The binder covered a largely helical, hydrophobic surface of a LysR family transcriptional regulator from an unclassified Clostridium. Aromatic and aliphatic side chains made up much of this patch, with charged and polar groups among them. Nothing was measured in an assay; all structures and binding outcomes were computational predictions.

Target sequence: MIFVFWLVTANIRWNGEQQKEDFNGIKQLEYFMVACEKGSFNQAAECLYTSQPNVSKVIGMLEQELGRALFERTSRGLRVTPYGETVREYAHNILNHVSLINSLAEDTQERKFTVSTYRAT

Starting design, a 93-residue minibinder: SPSMSETKEIFFKKNEKVQKPLGLELSEETLRQFSSIFDNALKKHGEEVTEEILEEIFNSLVDVAIKKGSFPLFLIVLITTLEVHEPVFFPNQ

The binder's third and fourth helices lay along the target's Phe3, Trp6, Ala10 and Trp14, while its first helix reached the target's Tyr83 and Tyr90. Each variant carried two swaps in the binder and was compared with the parent, the best design up to that point.

## Variant 1: positions 74 and 75

Phe74 to Glu with Leu75 to Ile seemed, in the model, highly unfavorable to binding. No reliable complex emerged. Phe74, in the fourth helix, had rested on the target's Ala10 and Trp14, whereas Leu75 only grazed the target. Burying a carboxylate against nonpolar groups is costly, a plausible cause here, though the isoleucine may have contributed.

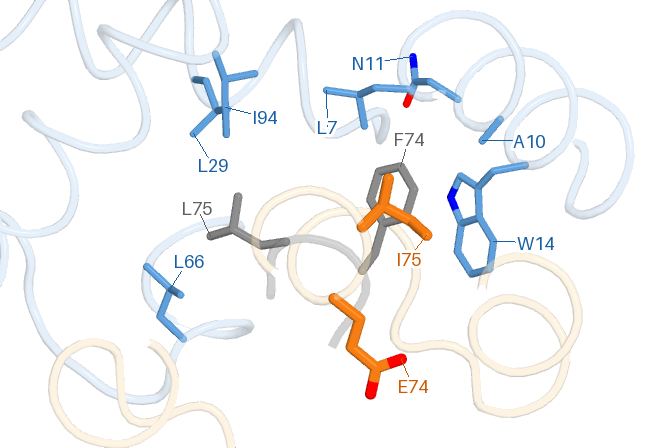
Phe74 to Glu and Leu75 to Ile near the target's Ala10, Trp14 and Leu29, with old side chains gray, new ones orange and target residues blue. These views use one predicted model apiece and draw its polar contacts as dashes; only those that persist from model to model count as bonds in the text.

## Variant 2: positions 22 and 90

Against the parent, Leu22 to Phe with Phe90 to Tyr was predicted to give a poorer binder. Leu22 had leaned on the target's Tyr90 and made a backbone hydrogen bond to its Tyr83; the bulkier phenylalanine met the target's Leu66 instead. In the binder's tail, the new tyrosine left the target's Asn93 and merely brushed Met1. Either displacement could have mattered.

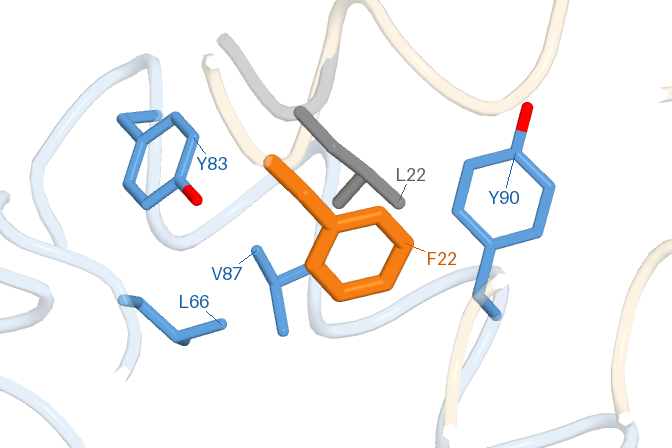
Leu22 to Phe beside the target's Leu66, Tyr83 and Tyr90.

## Variant 3: positions 23 and 58

For Gly23 to Glu with Phe58 to Met, the computed verdict was unfavorable. The glutamate, in a loop, formed a salt bridge with the target's Arg68, and the methionine kept phenylalanine's contacts with the target's Phe3 and Trp6. However, the binder's Leu22 lost its hydrogen bond, perhaps because replacing a flexible glycine constrained the neighboring backbone. A new salt bridge did not guarantee a net gain.

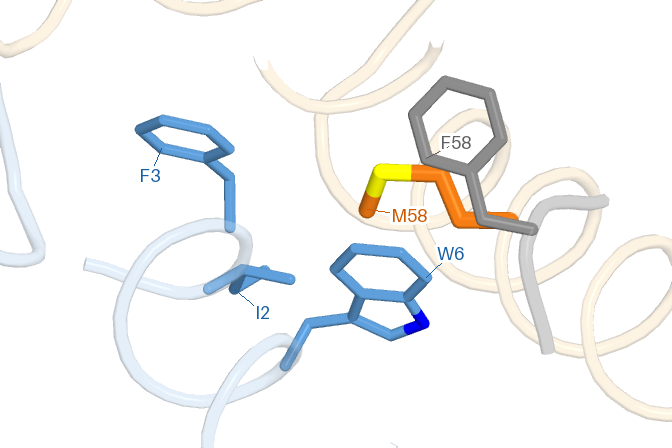
Phe58 to Met near the target's Ile2, Phe3 and Trp6.

## Variant 4: positions 66 and 71

By the model's reckoning, Ile66 to Tyr with Phe71 to Arg made a much weaker binder, with no dependable placement on the target. Ile66 had fitted against the target's Arg13, Trp14 and Glu17, and Phe71 among its Trp14, Gly25, Leu62 and Glu65. Adding bulk on one side of that tryptophan and charge on the other probably spoiled the fit.

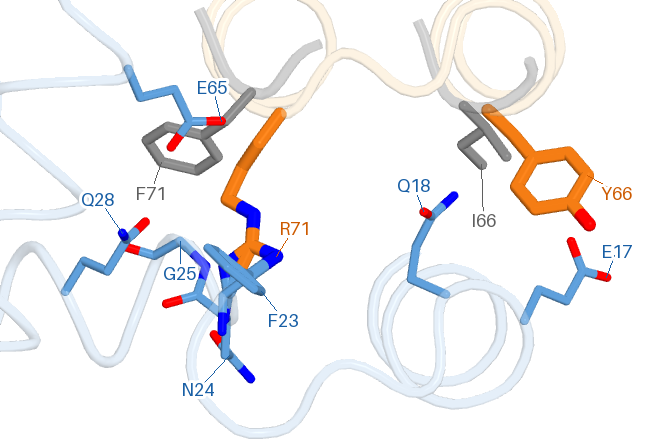
Ile66 to Tyr and Phe71 to Arg near the target's Glu17, Gly25, Gln28 and Glu65.

## Variant 5: positions 63 and 71

When introduced together, Asp63 to Trp and Phe71 to Ile were predicted to impair binding severely. The model could not settle on a complex. Tryptophan could not replace the salt bridge from Asp63 to the target's Arg13, and a short, branched isoleucine was unlikely to fill the space of a flat ring.

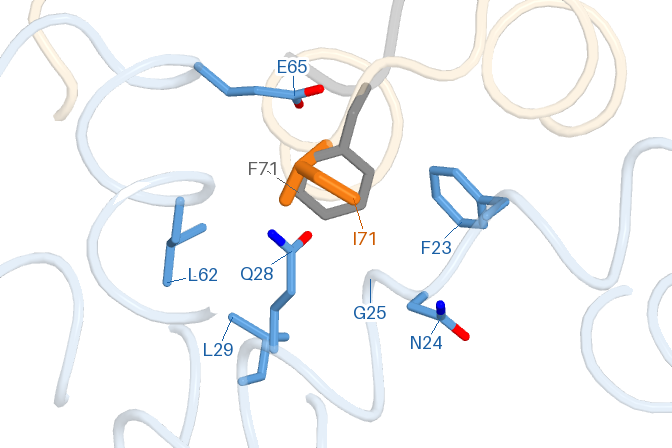
Phe71 to Ile near the target's Gly25, Leu62 and Glu65.

## Variant 6: positions 22 and 63

Leu22 to Glu with Asp63 to Glu appeared strongly unfavorable to predicted binding, leaving the docking uncertain. The first swap put a charge where leucine had covered the target's Tyr90. The second kept the charge that paired with the target's Arg13 but lengthened its reach. The first was chemically more drastic, although their effects could not be separated.

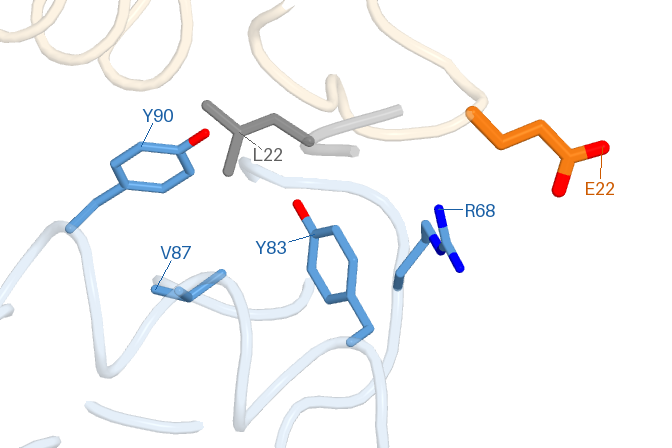
Leu22 to Glu, laid onto the parent's pose, near the target's Arg68, Tyr83 and Tyr90.

## Variant 7: positions 58 and 71

Relative to the parent, Phe58 to Gly with Phe71 to Tyr was predicted to give a better binder. Tyrosine kept the ring's contacts, added the target's Gln28 and Leu66, and hydrogen-bonded to Gln28 and the Gly25 backbone. This suggested a hydrophobic pocket with a polar edge suited to a hydroxyl.

Glycine gave up nearly all of Phe58's contact, but the binder's Leu54 and Glu55 now met the target's Phe3 and Trp6, and its Glu51 hydrogen-bonded to the Phe3 backbone. Removing the ring may have let them approach. Neither swap could claim the gain alone, and both passed into the new parent.

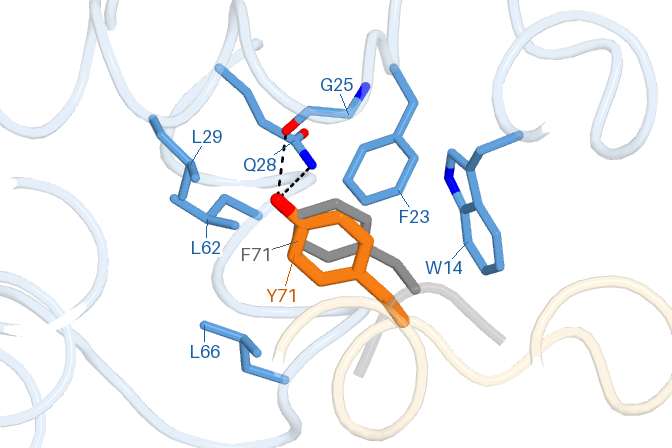
Phe71 to Tyr among the target's Trp14, Gly25, Gln28, Leu62 and Leu66.

## Variant 8: positions 82 and 85

Leu82 to Val with His85 to Asn was scored by the model as unfavorable. Both sat late in the fourth helix. Valine kept the target's Leu7 and His97 but traded Trp6 for Phe3, which asparagine also touched, as histidine had. The smaller pair may have covered this patch less well, and the binder's Glu51 lost its hydrogen bond.

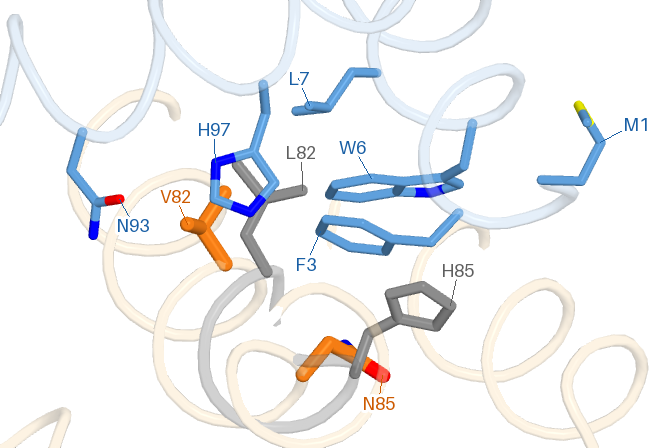
Leu82 to Val and His85 to Asn near the target's Phe3, Trp6, Leu7 and His97.

## Variant 9: positions 55 and 74

In the model's estimate, Glu55 to Asn with Phe74 to Asp bound far more weakly than the parent, and no trustworthy pose was found. Asparagine shortened a side chain that had lain on the target's Phe3 and Trp6. Aspartate again put acid where a ring had met the target's Ala10 and Trp14, probably the greater penalty.

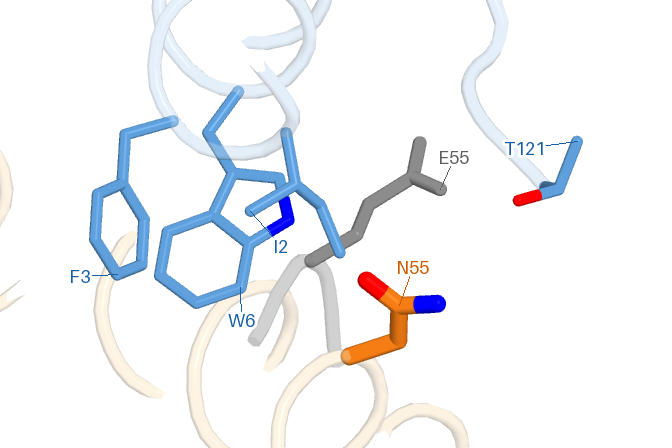
Glu55 to Asn near the target's Ile2, Phe3 and Trp6.

## Variant 10: positions 75 and 79

Placed in the parent, Leu75 to Ile and Ile79 to Phe greatly impaired predicted binding. The new isoleucine reached the target's Ile94, while position 79 kept the target's Tyr90 but exchanged Ile94 for Asn93. The binder's Glu51 lost its hydrogen bond, and its Tyr71 no longer packed against the target's Gln28. Reshaped side chains may have shifted the fourth helix, but these modest changes did not fully explain so large a drop.

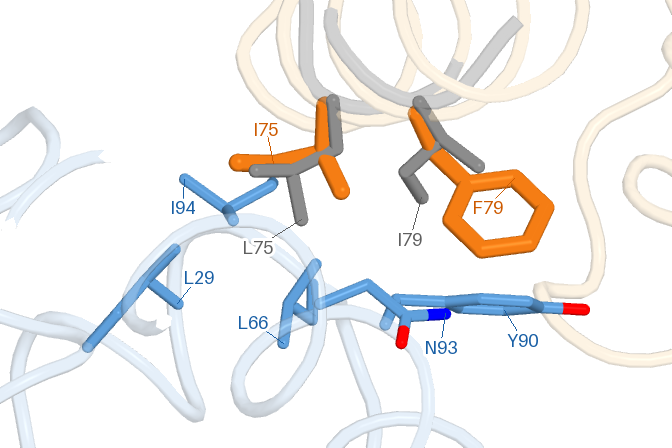
Leu75 to Ile and Ile79 to Phe near the target's Leu29, Tyr90, Asn93 and Ile94.

## Variant 11: positions 55 and 71

Glu55 to Ile with Tyr71 to Ala seemed very unfavorable in the model, which offered no convincing complex. Alanine would have left the pocket beside the target's Trp14 mostly empty, without tyrosine's hydrogen bonds. Any effect of isoleucine near the target's Phe3 and Trp6 could not be read separately.

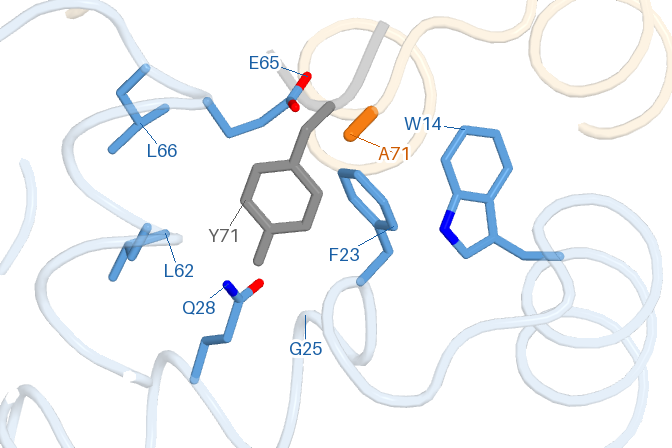
Tyr71 to Ala among the target's Trp14, Gly25, Gln28 and Leu62.

## Variant 12: positions 52 and 83

Against the parent, Glu52 to Lys with Glu83 to Met was predicted to leave binding about unchanged. Neither position held a steady contact before or after, which likely explained the tolerance. The binder's tail gained contacts with the target's Asn93 and His97, while its Glu51 and Tyr71 lost hydrogen bonds to the target's Phe3 and Gln28. The parent was kept.

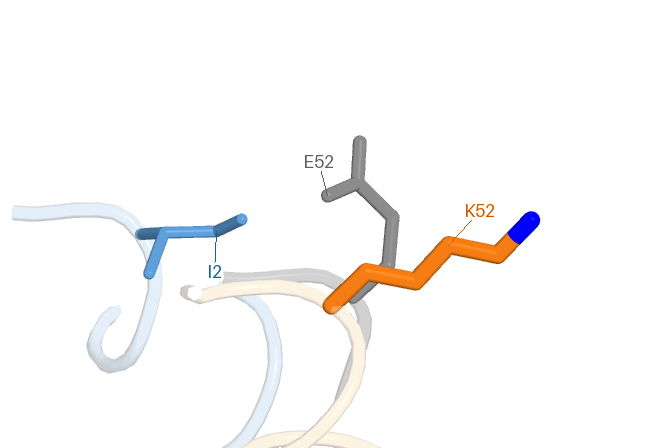
Glu52 to Lys near the target's Ile2.

## Variant 13: positions 71 and 82

For Tyr71 to Ser with Leu82 to Phe, the computed verdict was strongly unfavorable, with no well-defined pose. Serine had a hydroxyl but lacked the ring to carry it toward the target's Gly25 and Gln28. Phenylalanine may also have crowded leucine's place among the target's Trp6, Leu7 and His97.

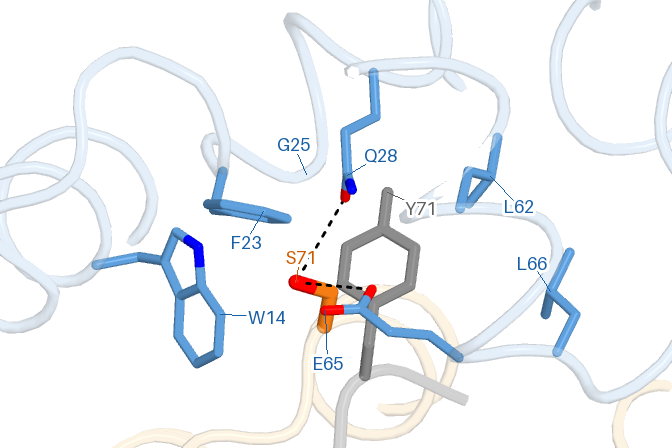
Tyr71 to Ser among the target's Trp14, Gly25, Gln28 and Leu62.

## Variant 14: positions 51 and 69

By the model's reckoning, Glu51 to Gln with Gly69 to Ile gave a far weaker binder that could not be placed reliably. Glutamine removed the charge from a side chain that had hydrogen-bonded to the target's Phe3 backbone. Gly69 only skimmed the target's Trp14 and Gln18, so direct contacts explained little, but isoleucine may have strained its loop.

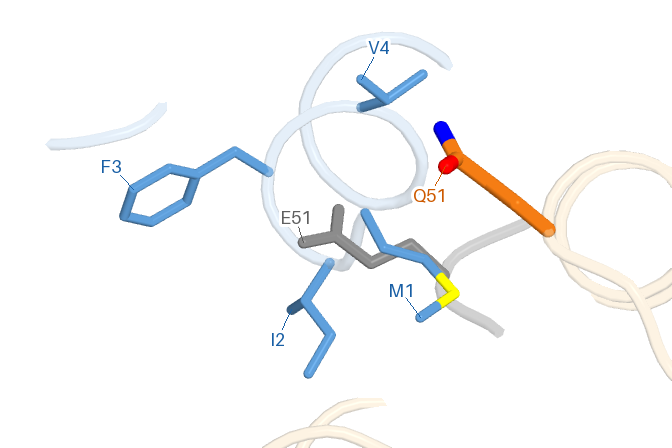
Glu51 to Gln near the target's Met1, Ile2 and Phe3.

## Variant 15: positions 63 and 71

When introduced, Asp63 to Tyr and Tyr71 to Leu were expected to impair binding sharply, and the modelled complex was unreliable. The first swap removed the charge partner of the target's Arg13. The second kept hydrophobic character beside the target's Trp14, but offered neither a flat face nor a hydroxyl.

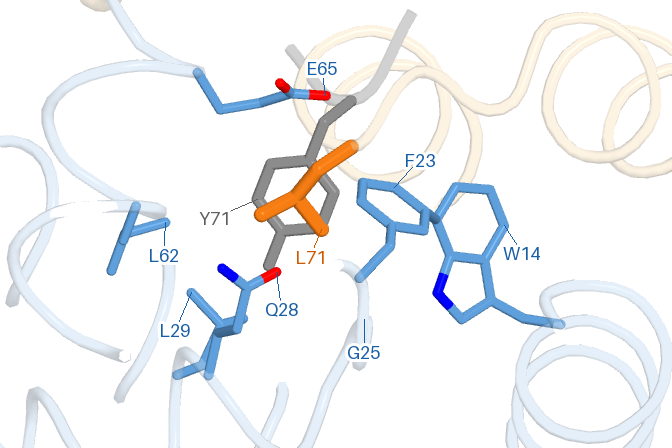
Tyr71 to Leu among the target's Trp14, Gly25, Gln28 and Leu62.

## Variant 16: positions 51 and 82

Glu51 to Val with Leu82 to His appeared highly unfavorable to predicted binding, again without a credible pose. Valine's side chain could not hydrogen-bond to the target's backbone, and histidine brought a polar ring to the target's nonpolar Trp6 and Leu7. Either could have been responsible.

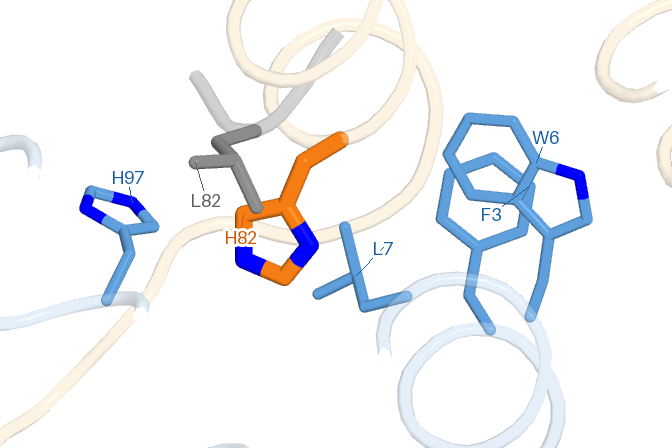
Leu82 to His near the target's Phe3, Trp6, Leu7 and His97.

## Variant 17: positions 21 and 82

Compared with the parent, Pro21 to Asp with Leu82 to Val was predicted to give a better binder. Proline, in the first helix, had hardly reached the target; aspartate lay against the target's Thr86 and Tyr90 and hydrogen-bonded to the latter. Valine kept the target's Leu7 and His97 but released Trp6. The binder's Leu75 gained the target's Leu29, while its Glu51 lost the bond to Phe3.

Because the same valine had appeared in a losing variant, aspartate was the likelier source of the gain, though it was never tested alone. Both swaps were kept.

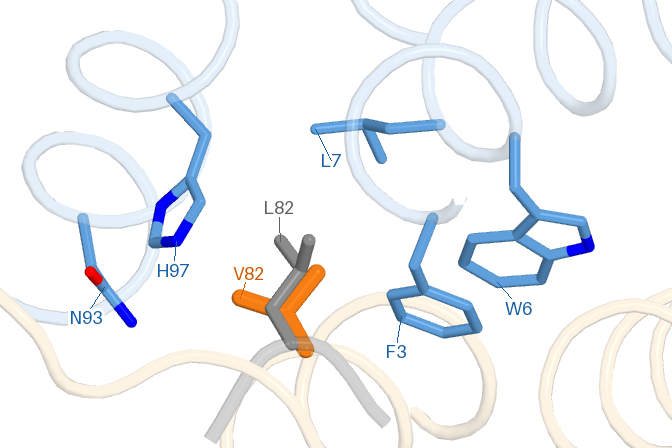
Leu82 to Val near the target's Trp6, Leu7 and His97.

## The final design

The best design combined Pro21 to Asp, Phe58 to Gly, Phe71 to Tyr and Leu82 to Val. It was predicted to bind far better than the start, through a confidently modelled interface.

Final sequence: SPSMSETKEIFFKKNEKVQKDLGLELSEETLRQFSSIFDNALKKHGEEVTEEILEEIGNSLVDVAIKKGSYPLFLIVLITTVEVHEPVFFPNQ

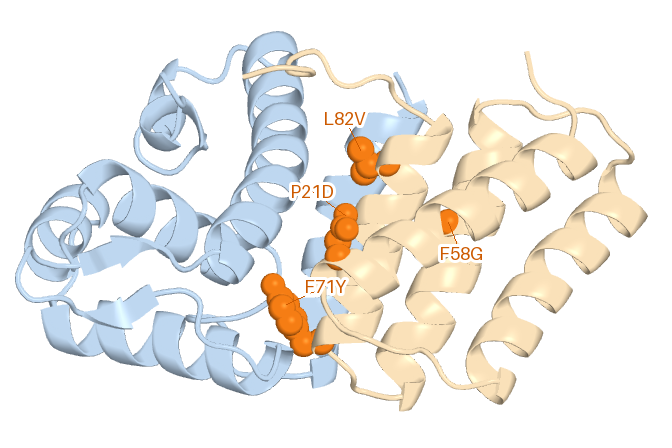
The final complex, with the target pale blue, the binder pale orange and side chains that differ from the start as orange spheres.

## What the predictions favored

Since swaps came in pairs, each preference remained an inference. The clearest centered on the target's Trp14, flanked by binder Ile66, Tyr71 and Phe74. The predictions favored an aromatic ring at 71, with tyrosine also reaching the target's Gly25 backbone. Every variant with a nonaromatic residue there, or an acid at 74, fared much worse.

Around the target's Phe3, Trp6 and Leu7, they favored compact packing from binder Leu54, Val62 and Leu78, with leucine or valine at 82 rather than a ring. Position 58 needed no large side chain. Near the target's Tyr90 and Ile94, they favored keeping binder Leu22, Leu75 and Ile79, and avoiding extra bulk at 22 or 79 and charge at 22.

Acidic side chains suited places with a ready partner: binder Asp21 at the target's Tyr90, Asp63 at its Arg13, and Glu51, whose hydrogen bonds ended up at the target's Met1 and Ile2 backbone. Overall, the predictions favored a closely fitted aromatic and aliphatic core, with charges kept to its rim.